# Side-chain replacements in a nanobody against a bacterial heme-binding protein

The target is a bacterial heme-binding protein: MFDSRWAFSALASFVLATLTAGPLLAQPRGIPTPPPGPTMEQALSALDAARRAADTAGVKLSCAVVDSRGDLIALARMDGARFYTTDVARGKAALSAMFGQPSGNLGPFASSPAFENFNEAAQTPLYPFQGALPITRNGETIGAMGCSGAASQQDEDAVSAALDRF

The starting nanobody, numbered sequentially along its chain: QVQLQESGGGLVQAGGSLRLSCAASGTIILIQRIGWYRQAPGKERELVAGISRFGVTKYADSVKSRFTISRDNAKNTVYLQMNSLKPEDTAVYYCAARVRYRGTTYYWGQGTQVTVSS

Folding the sequences together gives this model.
Amino acid sequence: MFDSRWAFSALASFVLATLTAGPLLAQPRGIPTPPPGPTMEQALSALDAARRAADTAGVKLSCAVVDSRGDLIALARMDGARFYTTDVARGKAALSAMFGQPSGNLGPFASSPAFENFNEAAQTPLYPFQGALPITRNGETIGAMGCSGAASQQDEDAVSAALDRF
Amino acid sequence: QVQLQESGGGLVQAGGSLRLSCAASGTIILIQRIGWYRQAPGKERELVAGISRFGVTKYADSVKSRFTISRDNAKNTVYLQMNSLKPEDTAVYYCAARVRYRGTTYYWGQGTQVTVSS
């Protein structure tokens, strides 16, 4: 129930005339909007940056960019990366986005029955292995990027090389 | 995509111990959980113990406190230490890997016989 003294003034006019003033419209000013997530264009630029870093390191990777819910924005598999690396990169990124942490830091959580239940409920399998980093803006996690296909530090290094594209 | 090799079965007296091994190869990064199952003649296959990649364990009530499941990630091997064995533990023991990739699939080893004599 919204109390409006301005509506009372309109009602006083209505008593003298049969026309009623419409309700005062609440303006949506001051309602915070969530920060925008990574755009497709940012994600594609980041995937190319990670590809270049992987190429320099002599490794073949898949990389994924997800939003803050862990939903996929973009995914690329480098030529020669093994078939399962796409799902692993995506699952590292999703977990990183959900927890706002590098996926490599989530080992203690992954050692619990709570993680097993959480992962069973996840739309796609989650991978608590090093290789994904959160994307932050103004202190908030807006998504994540993850890579898979090489040593875990090399996977994470490729992501680090791409984070400035967000 | 996943291959499993069991070893360590054999004949043992009641009260004795055995250690089973399950070595995994192939696309092991996709394995969510490895478990030991057993099947006695004329019985259905039942879960004995399971362990996740990160060490979360589960045990059947009938073996709790006597059996211990563990894993060596460097060797991609899961172990079942079986202590205080009883004749009712006699069965073929199978290692199985649960894989989640485009659905759920179980991969099974060939089995290893455990016989506990009184």

None of these binders has been made or tested, and all structures and binding effects are computed predictions.

1. The first step changes binder Arg53 to Tyr in CDR2, where the arginine lies against target Phe129. Predicted affinity goes up sharply, and this design becomes the parent sequence. Tyrosine keeps the contact, and an aromatic ring is probably a better partner for phenylalanine than a flexible, charged chain. Elsewhere, binder Phe54 gains target Gly107 and binder Tyr101 gains target Tyr84, while binder Thr27 loses target Phe83.

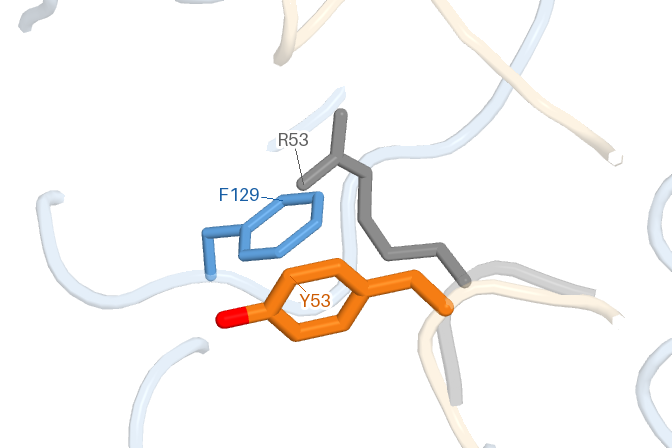
Arg53 to Tyr beside target Phe129, with the old side chain in gray, the new one in orange and target residues in blue. The close-ups each come from a single predicted structure, whose polar contacts are dashed; some don't hold up in repeat predictions, and the text doesn't count them.

2. Next comes Arg102 to Lys in CDR3, where the arginine forms a salt bridge with target Asp87. Predicted affinity is essentially unaltered, so the parent sequence stays. Lysine makes the same bridge, although binder Gln32 loses a hydrogen bond to target Glu120. The positive charge seems to matter more than the group that carries it.

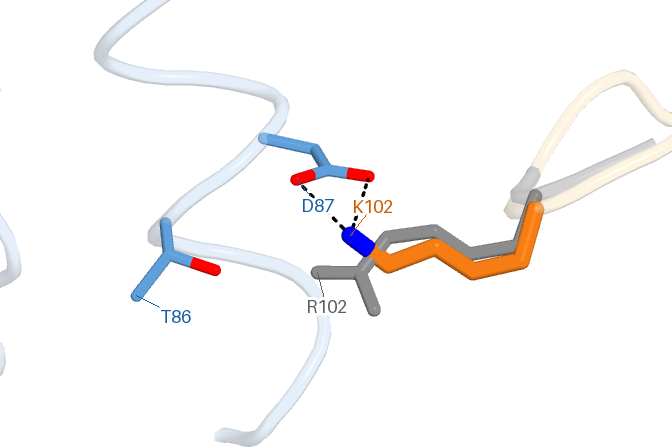
Arg102 to Lys, with target Thr86 and Asp87.

3. This step changes Thr27 to Ile in CDR1, where the threonine rests on target Tyr84. The computed affinity exceeds that of the parent sequence, and the replacement is carried forward alongside Tyr53. Isoleucine touches both Phe83 and Tyr84 on a target helix. It is branched like threonine but larger and wholly nonpolar, which likely suits these two rings.

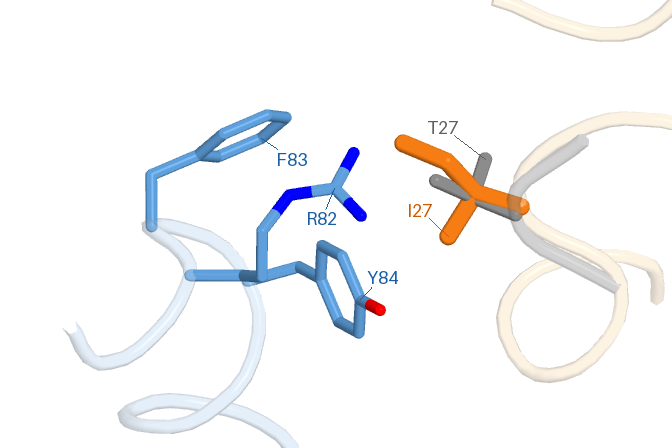
Thr27 to Ile, with target Arg82, Phe83 and Tyr84.

4. The replacement is Tyr53 to Lys, at the binder ring that meets target Phe129. When lysine is introduced, the modelled complex is much weaker, and tyrosine stays. Lysine still reaches Phe129, but binder Arg100 loses its contact with target Glu120. Like the original arginine, a flexible cation appears to be a poor substitute for a ring here.

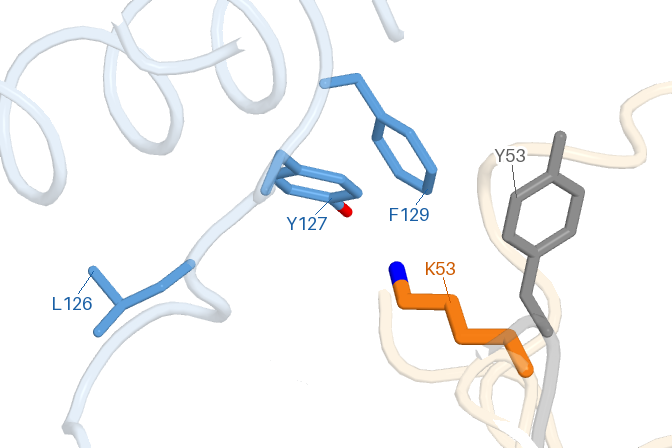
Tyr53 to Lys, with target Leu126, Tyr127 and Phe129.

5. In CDR3, this step changes Arg100 to Asn. The arginine hydrogen-bonds to the backbone of target Asn119 and Ala122 and lies against Glu120 and Pro125. The predicted effect on affinity is strongly detrimental, and the replacement is dropped. Asparagine only grazes target Pro125 and Tyr127. It can donate hydrogen bonds, but is probably too short to reach the backbone groups that arginine uses.

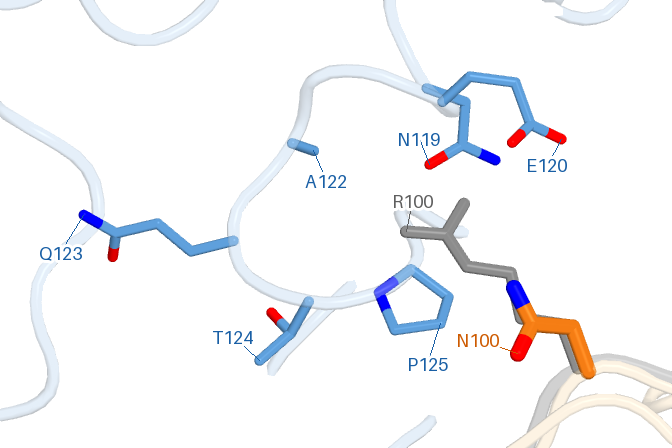
Arg100 to Asn, with target Asn119, Glu120, Ala122 and Pro125.

6. Consider Leu30 to Gly in CDR1, where the leucine contacts target Tyr84 and Tyr127. Relative to the parent sequence, predicted affinity is greatly lowered, so leucine stays. The glycine variant cannot be placed on the target with confidence, leaving no new contacts to interpret. Removing a nonpolar side chain and making the loop more flexible could both contribute.

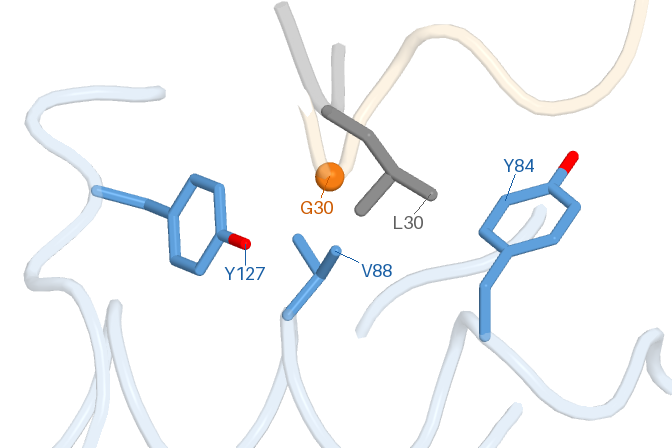
Leu30 to Gly, with target Tyr84, Val88 and Tyr127.

7. The next replacement is Arg100 to Leu, at the binder residue that bonds to the backbone of target Asn119 and Ala122. Predicted affinity goes down, and the parent sequence is kept. Leucine lies against target Pro125 and makes a backbone hydrogen bond with Tyr127. Binder Arg98 gains packing against target Glu120, while binder Val56 loses target Ser112 and Pro113. Leucine's new contacts may partly offset the missing arginine bonds, which would explain a smaller loss than with asparagine.

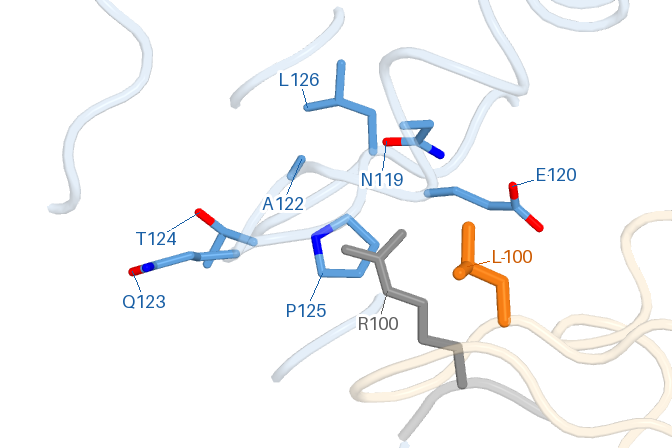
Arg100 to Leu, with target Asn119, Glu120, Ala122 and Pro125.

8. In CDR2, the step is Ser52 to Lys. In the parent sequence, this serine only brushes target Glu116. Predicted affinity is compromised, and serine stays. Lysine does pack against Glu116 and form a salt bridge with it, but binder Val56 loses target Ser112 and Pro113, and binder Arg100 loses target Glu120. The longer chain may disturb how the binder sits, and Glu116 already has a partner in binder Arg33. An added salt bridge has to be weighed against what changes around it.

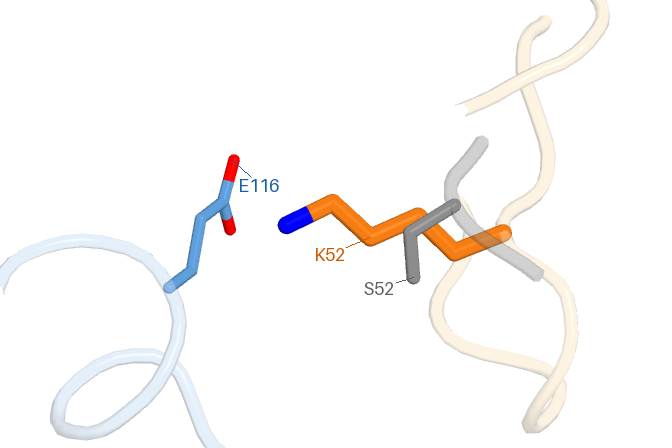
Ser52 to Lys, with target Glu116.

9. This step changes Ile27 to Phe, where the binder's isoleucine touches target Phe83 and Tyr84. The computed affinity trails that of the parent sequence, which is retained. Phenylalanine touches the same two residues, so the contacts do not explain the loss. A compact aliphatic group may simply fit better than a large, flat ring.

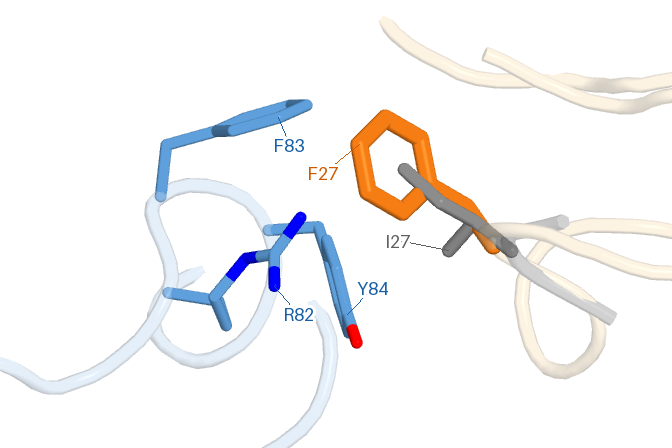
Ile27 to Phe, with target Arg82, Phe83 and Tyr84.

10. The replacement is Phe54 to Thr in CDR2. The phenylalanine contacts target Gly107, Ala110, Pro128 and Phe129 and has a backbone hydrogen bond with Ser111. With threonine introduced, the modelled complex is weaker, so phenylalanine stays. Threonine keeps Ala110 and the Ser111 bond and adds a hydrogen bond to the Ala110 backbone, but misses the other three residues. Binder Tyr53 gains target Pro128 and a hydrogen bond to the Leu126 backbone, while binder Arg100 loses target Glu120. The new bonds apparently cannot make up for the surface the ring covered.

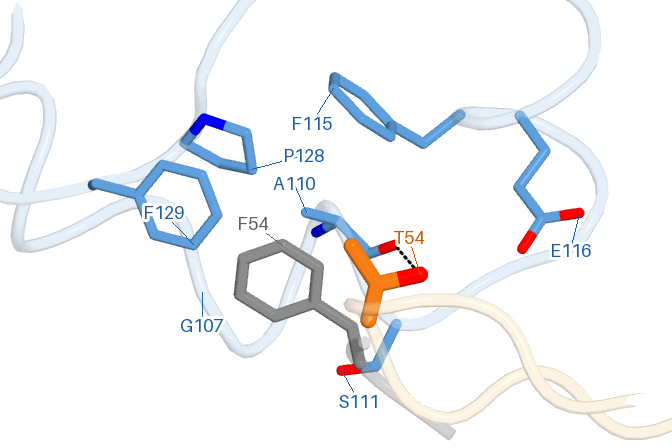
Phe54 to Thr, with target Gly107, Ala110, Ser111, Pro128 and Phe129.

11. Now the step is Arg100 to Gly, removing the binder side chain that contacts target Asn119, Glu120, Ala122 and Pro125. The expected effect on affinity is severely detrimental, and the parent sequence stands. Glycine makes only faint contact with target Tyr127. It offers neither arginine's hydrogen bonds nor leucine's packing, which probably accounts for the size of the loss.

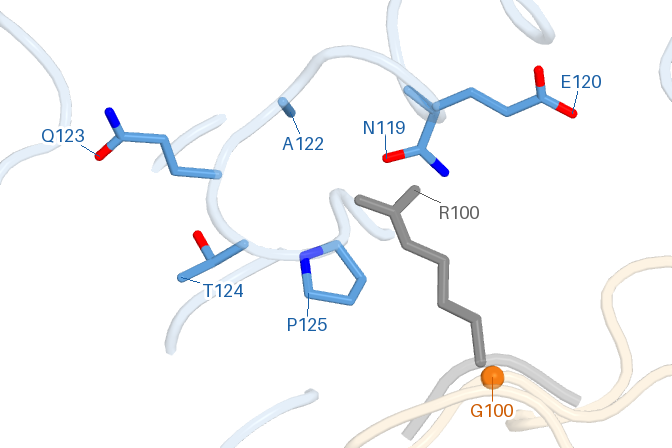
Arg100 to Gly, with target Asn119, Glu120, Ala122 and Pro125.

12. Consider Tyr101 to Trp in CDR3, where the tyrosine lies against target Phe83, Tyr84 and Asp87. Predicted affinity is lowered relative to the parent sequence, and tyrosine is kept. Tryptophan meets the same three residues, so the contacts offer no clear cause. Its wider ring system may sit less comfortably on this helix.

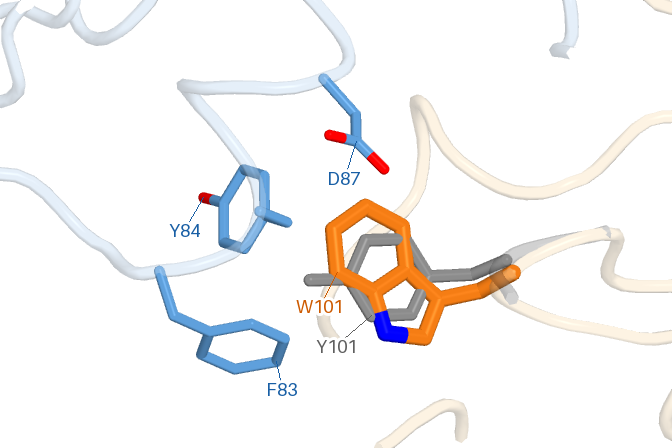
Tyr101 to Trp, with target Phe83, Tyr84 and Asp87.

13. This step changes Phe54 to Trp, at the binder ring that spans target Gly107, Ala110, Pro128 and Phe129. Predicted affinity is about flat, and the parent sequence is unchanged. Tryptophan loses Gly107 and packs against Ser111 without the backbone hydrogen bond, but it still covers Ala110, Pro128 and Phe129. Either aromatic side chain seems able to bridge the target's helix and loop here.

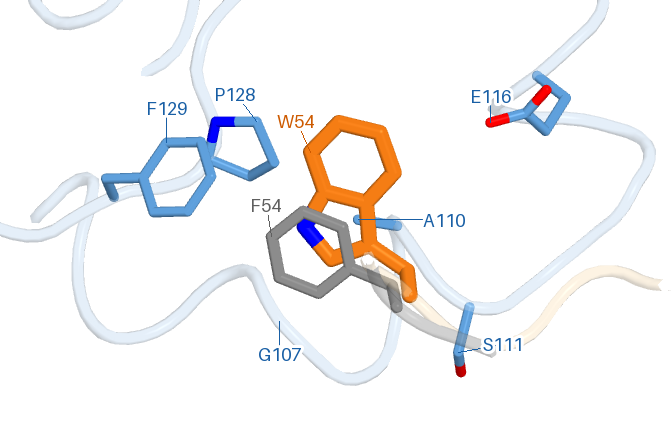
Phe54 to Trp, with target Gly107, Ala110, Ser111, Pro128 and Phe129.

14. The replacement is Arg100 to Val, again at the binder's link to the backbone of target Asn119 and Ala122. Predicted affinity is badly compromised, so arginine stays. Valine scarcely reaches target Pro125 and Tyr127. Comparing it with leucine suggests that nonpolar character is of little use here without enough length to pack against Pro125.

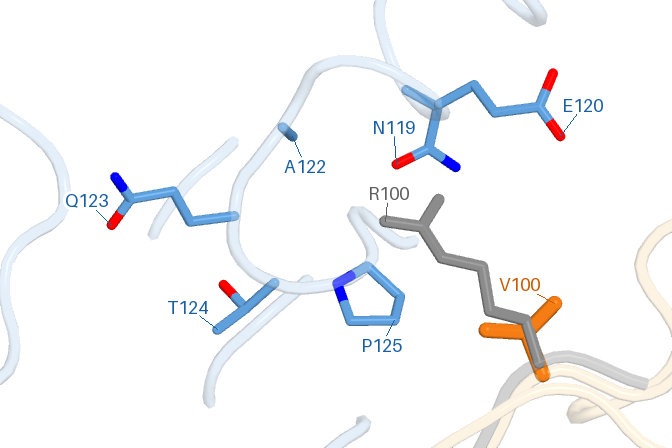
Arg100 to Val, with target Asn119, Glu120, Ala122 and Pro125.

15. In CDR1, the step is Ile29 to Glu. The isoleucine sits against target Tyr84, Val88 and Phe129. The computed affinity falls far short of that of the parent sequence, and the replacement is discarded. Glutamate keeps only Tyr84. It gives up nonpolar contacts and brings a charge to a hydrophobic patch, where shedding water is likely to be costly.

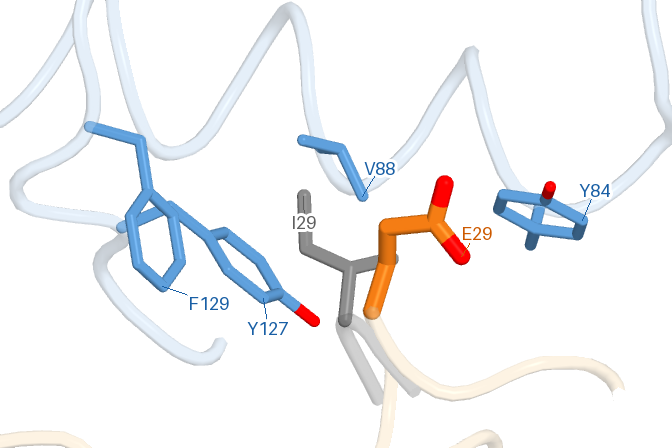
Ile29 to Glu, with target Tyr84, Val88, Tyr127 and Phe129.

16. Next is Arg102 to Glu, at the binder's salt bridge with target Asp87. When glutamate is introduced, binding is predicted to be much weaker, and arginine is retained. No reliable arrangement of the complex emerges, so any explanation rests on chemistry. Glutamate cannot make the bridge and would probably repel Asp87, whereas lysine preserves both the charge and the predicted affinity.

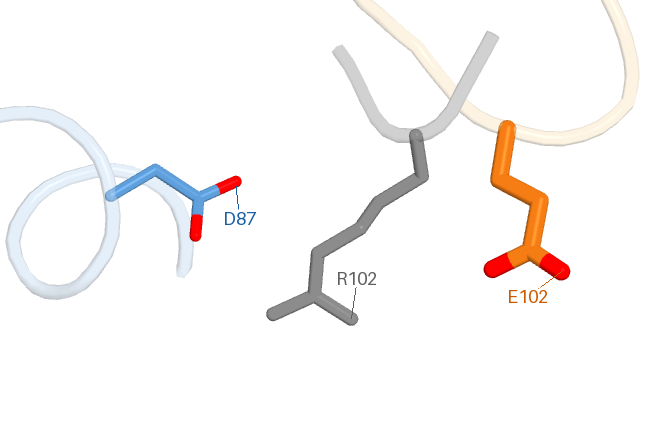
Arg102 to Glu, with target Asp87.

17. This step changes Phe54 to Ile, where the binder's ring touches target Gly107, Ala110, Pro128 and Phe129. The predicted effect on affinity is highly detrimental, and phenylalanine stays. Isoleucine packs only against target Ala110 and Ser111. Binder Tyr53 picks up target Pro128, but binder Val56 loses target Ser112 and Pro113. Isoleucine has neither the reach of a ring nor the hydrogen bonds seen with threonine, which may be why it fares worse than either.

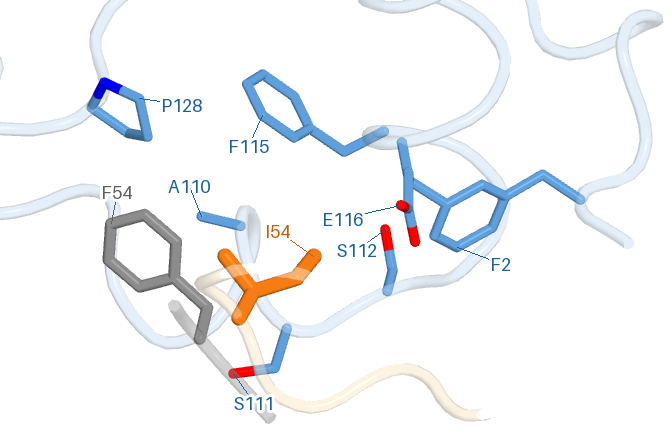
Phe54 to Ile, with target Ala110, Ser111, Ser112 and Pro128.

18. Consider Tyr53 to Met, at the binder's ring-to-ring contact with target Phe129. Relative to the parent sequence, predicted affinity is lowered, and tyrosine remains. Methionine still touches Phe129, while binder Arg100 loses target Glu120. Every residue tried here reaches Phe129, so the nature of the contact probably matters: an uncharged chain does better than lysine, and the ring does best.

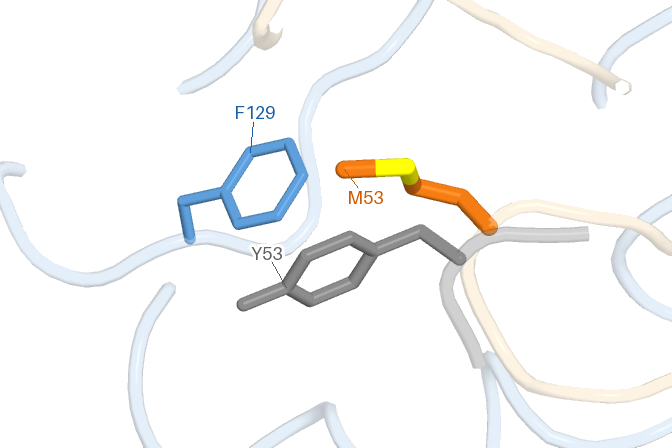
Tyr53 to Met, with target Phe129.

The best design overall carries Arg53 to Tyr and Thr27 to Ile. It is predicted to bind far better than the starting nanobody, and its interface is modelled with confidence.

Its sequence is: QVQLQESGGGLVQAGGSLRLSCAASGIIILIQRIGWYRQAPGKERELVAGISYFGVTKYADSVKSRFTISRDNAKNTVYLQMNSLKPEDTAVYYCAARVRYRGTTYYWGQGTQVTVSS

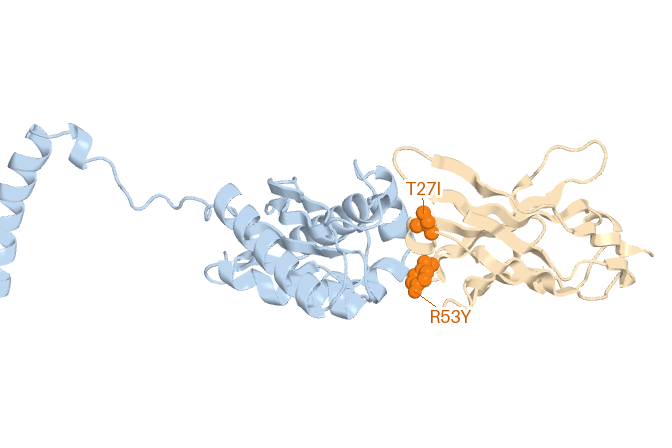
The whole final complex, with the target in pale blue, the binder in pale orange and the side chains that differ from the start as orange spheres.

The predictions favor a binder that covers the target's aromatic and nonpolar surface with well-fitted side chains. Around target Phe83, Tyr84, Val88 and Tyr127, that means isoleucine at binder positions 27 and 29, leucine at 30 and tyrosine at 101. Around target Ala110, Pro128 and Phe129, it means two rings: tyrosine at binder position 53, and phenylalanine or tryptophan at 54.

On the polar side, the predictions favor arginine or lysine at binder position 102, facing target Asp87, and arginine at 100, reaching the backbone of target Asn119 and Ala122. Binder Arg33 and Arg98 form salt bridges with target Glu116 and Glu120, and binder Val56 rests on target Ser111, Ser112, Pro113 and Glu116, although no step tests these three binder positions.

In the binder, the predictions argue against glutamate at 29 or 102, glycine at 30, flexible chains at 53, non-aromatic residues at 54 and shorter side chains at 100. They also disfavor larger rings at 27 and 101 and lysine at 52, where more bulk or an extra salt bridge comes with weaker predicted binding.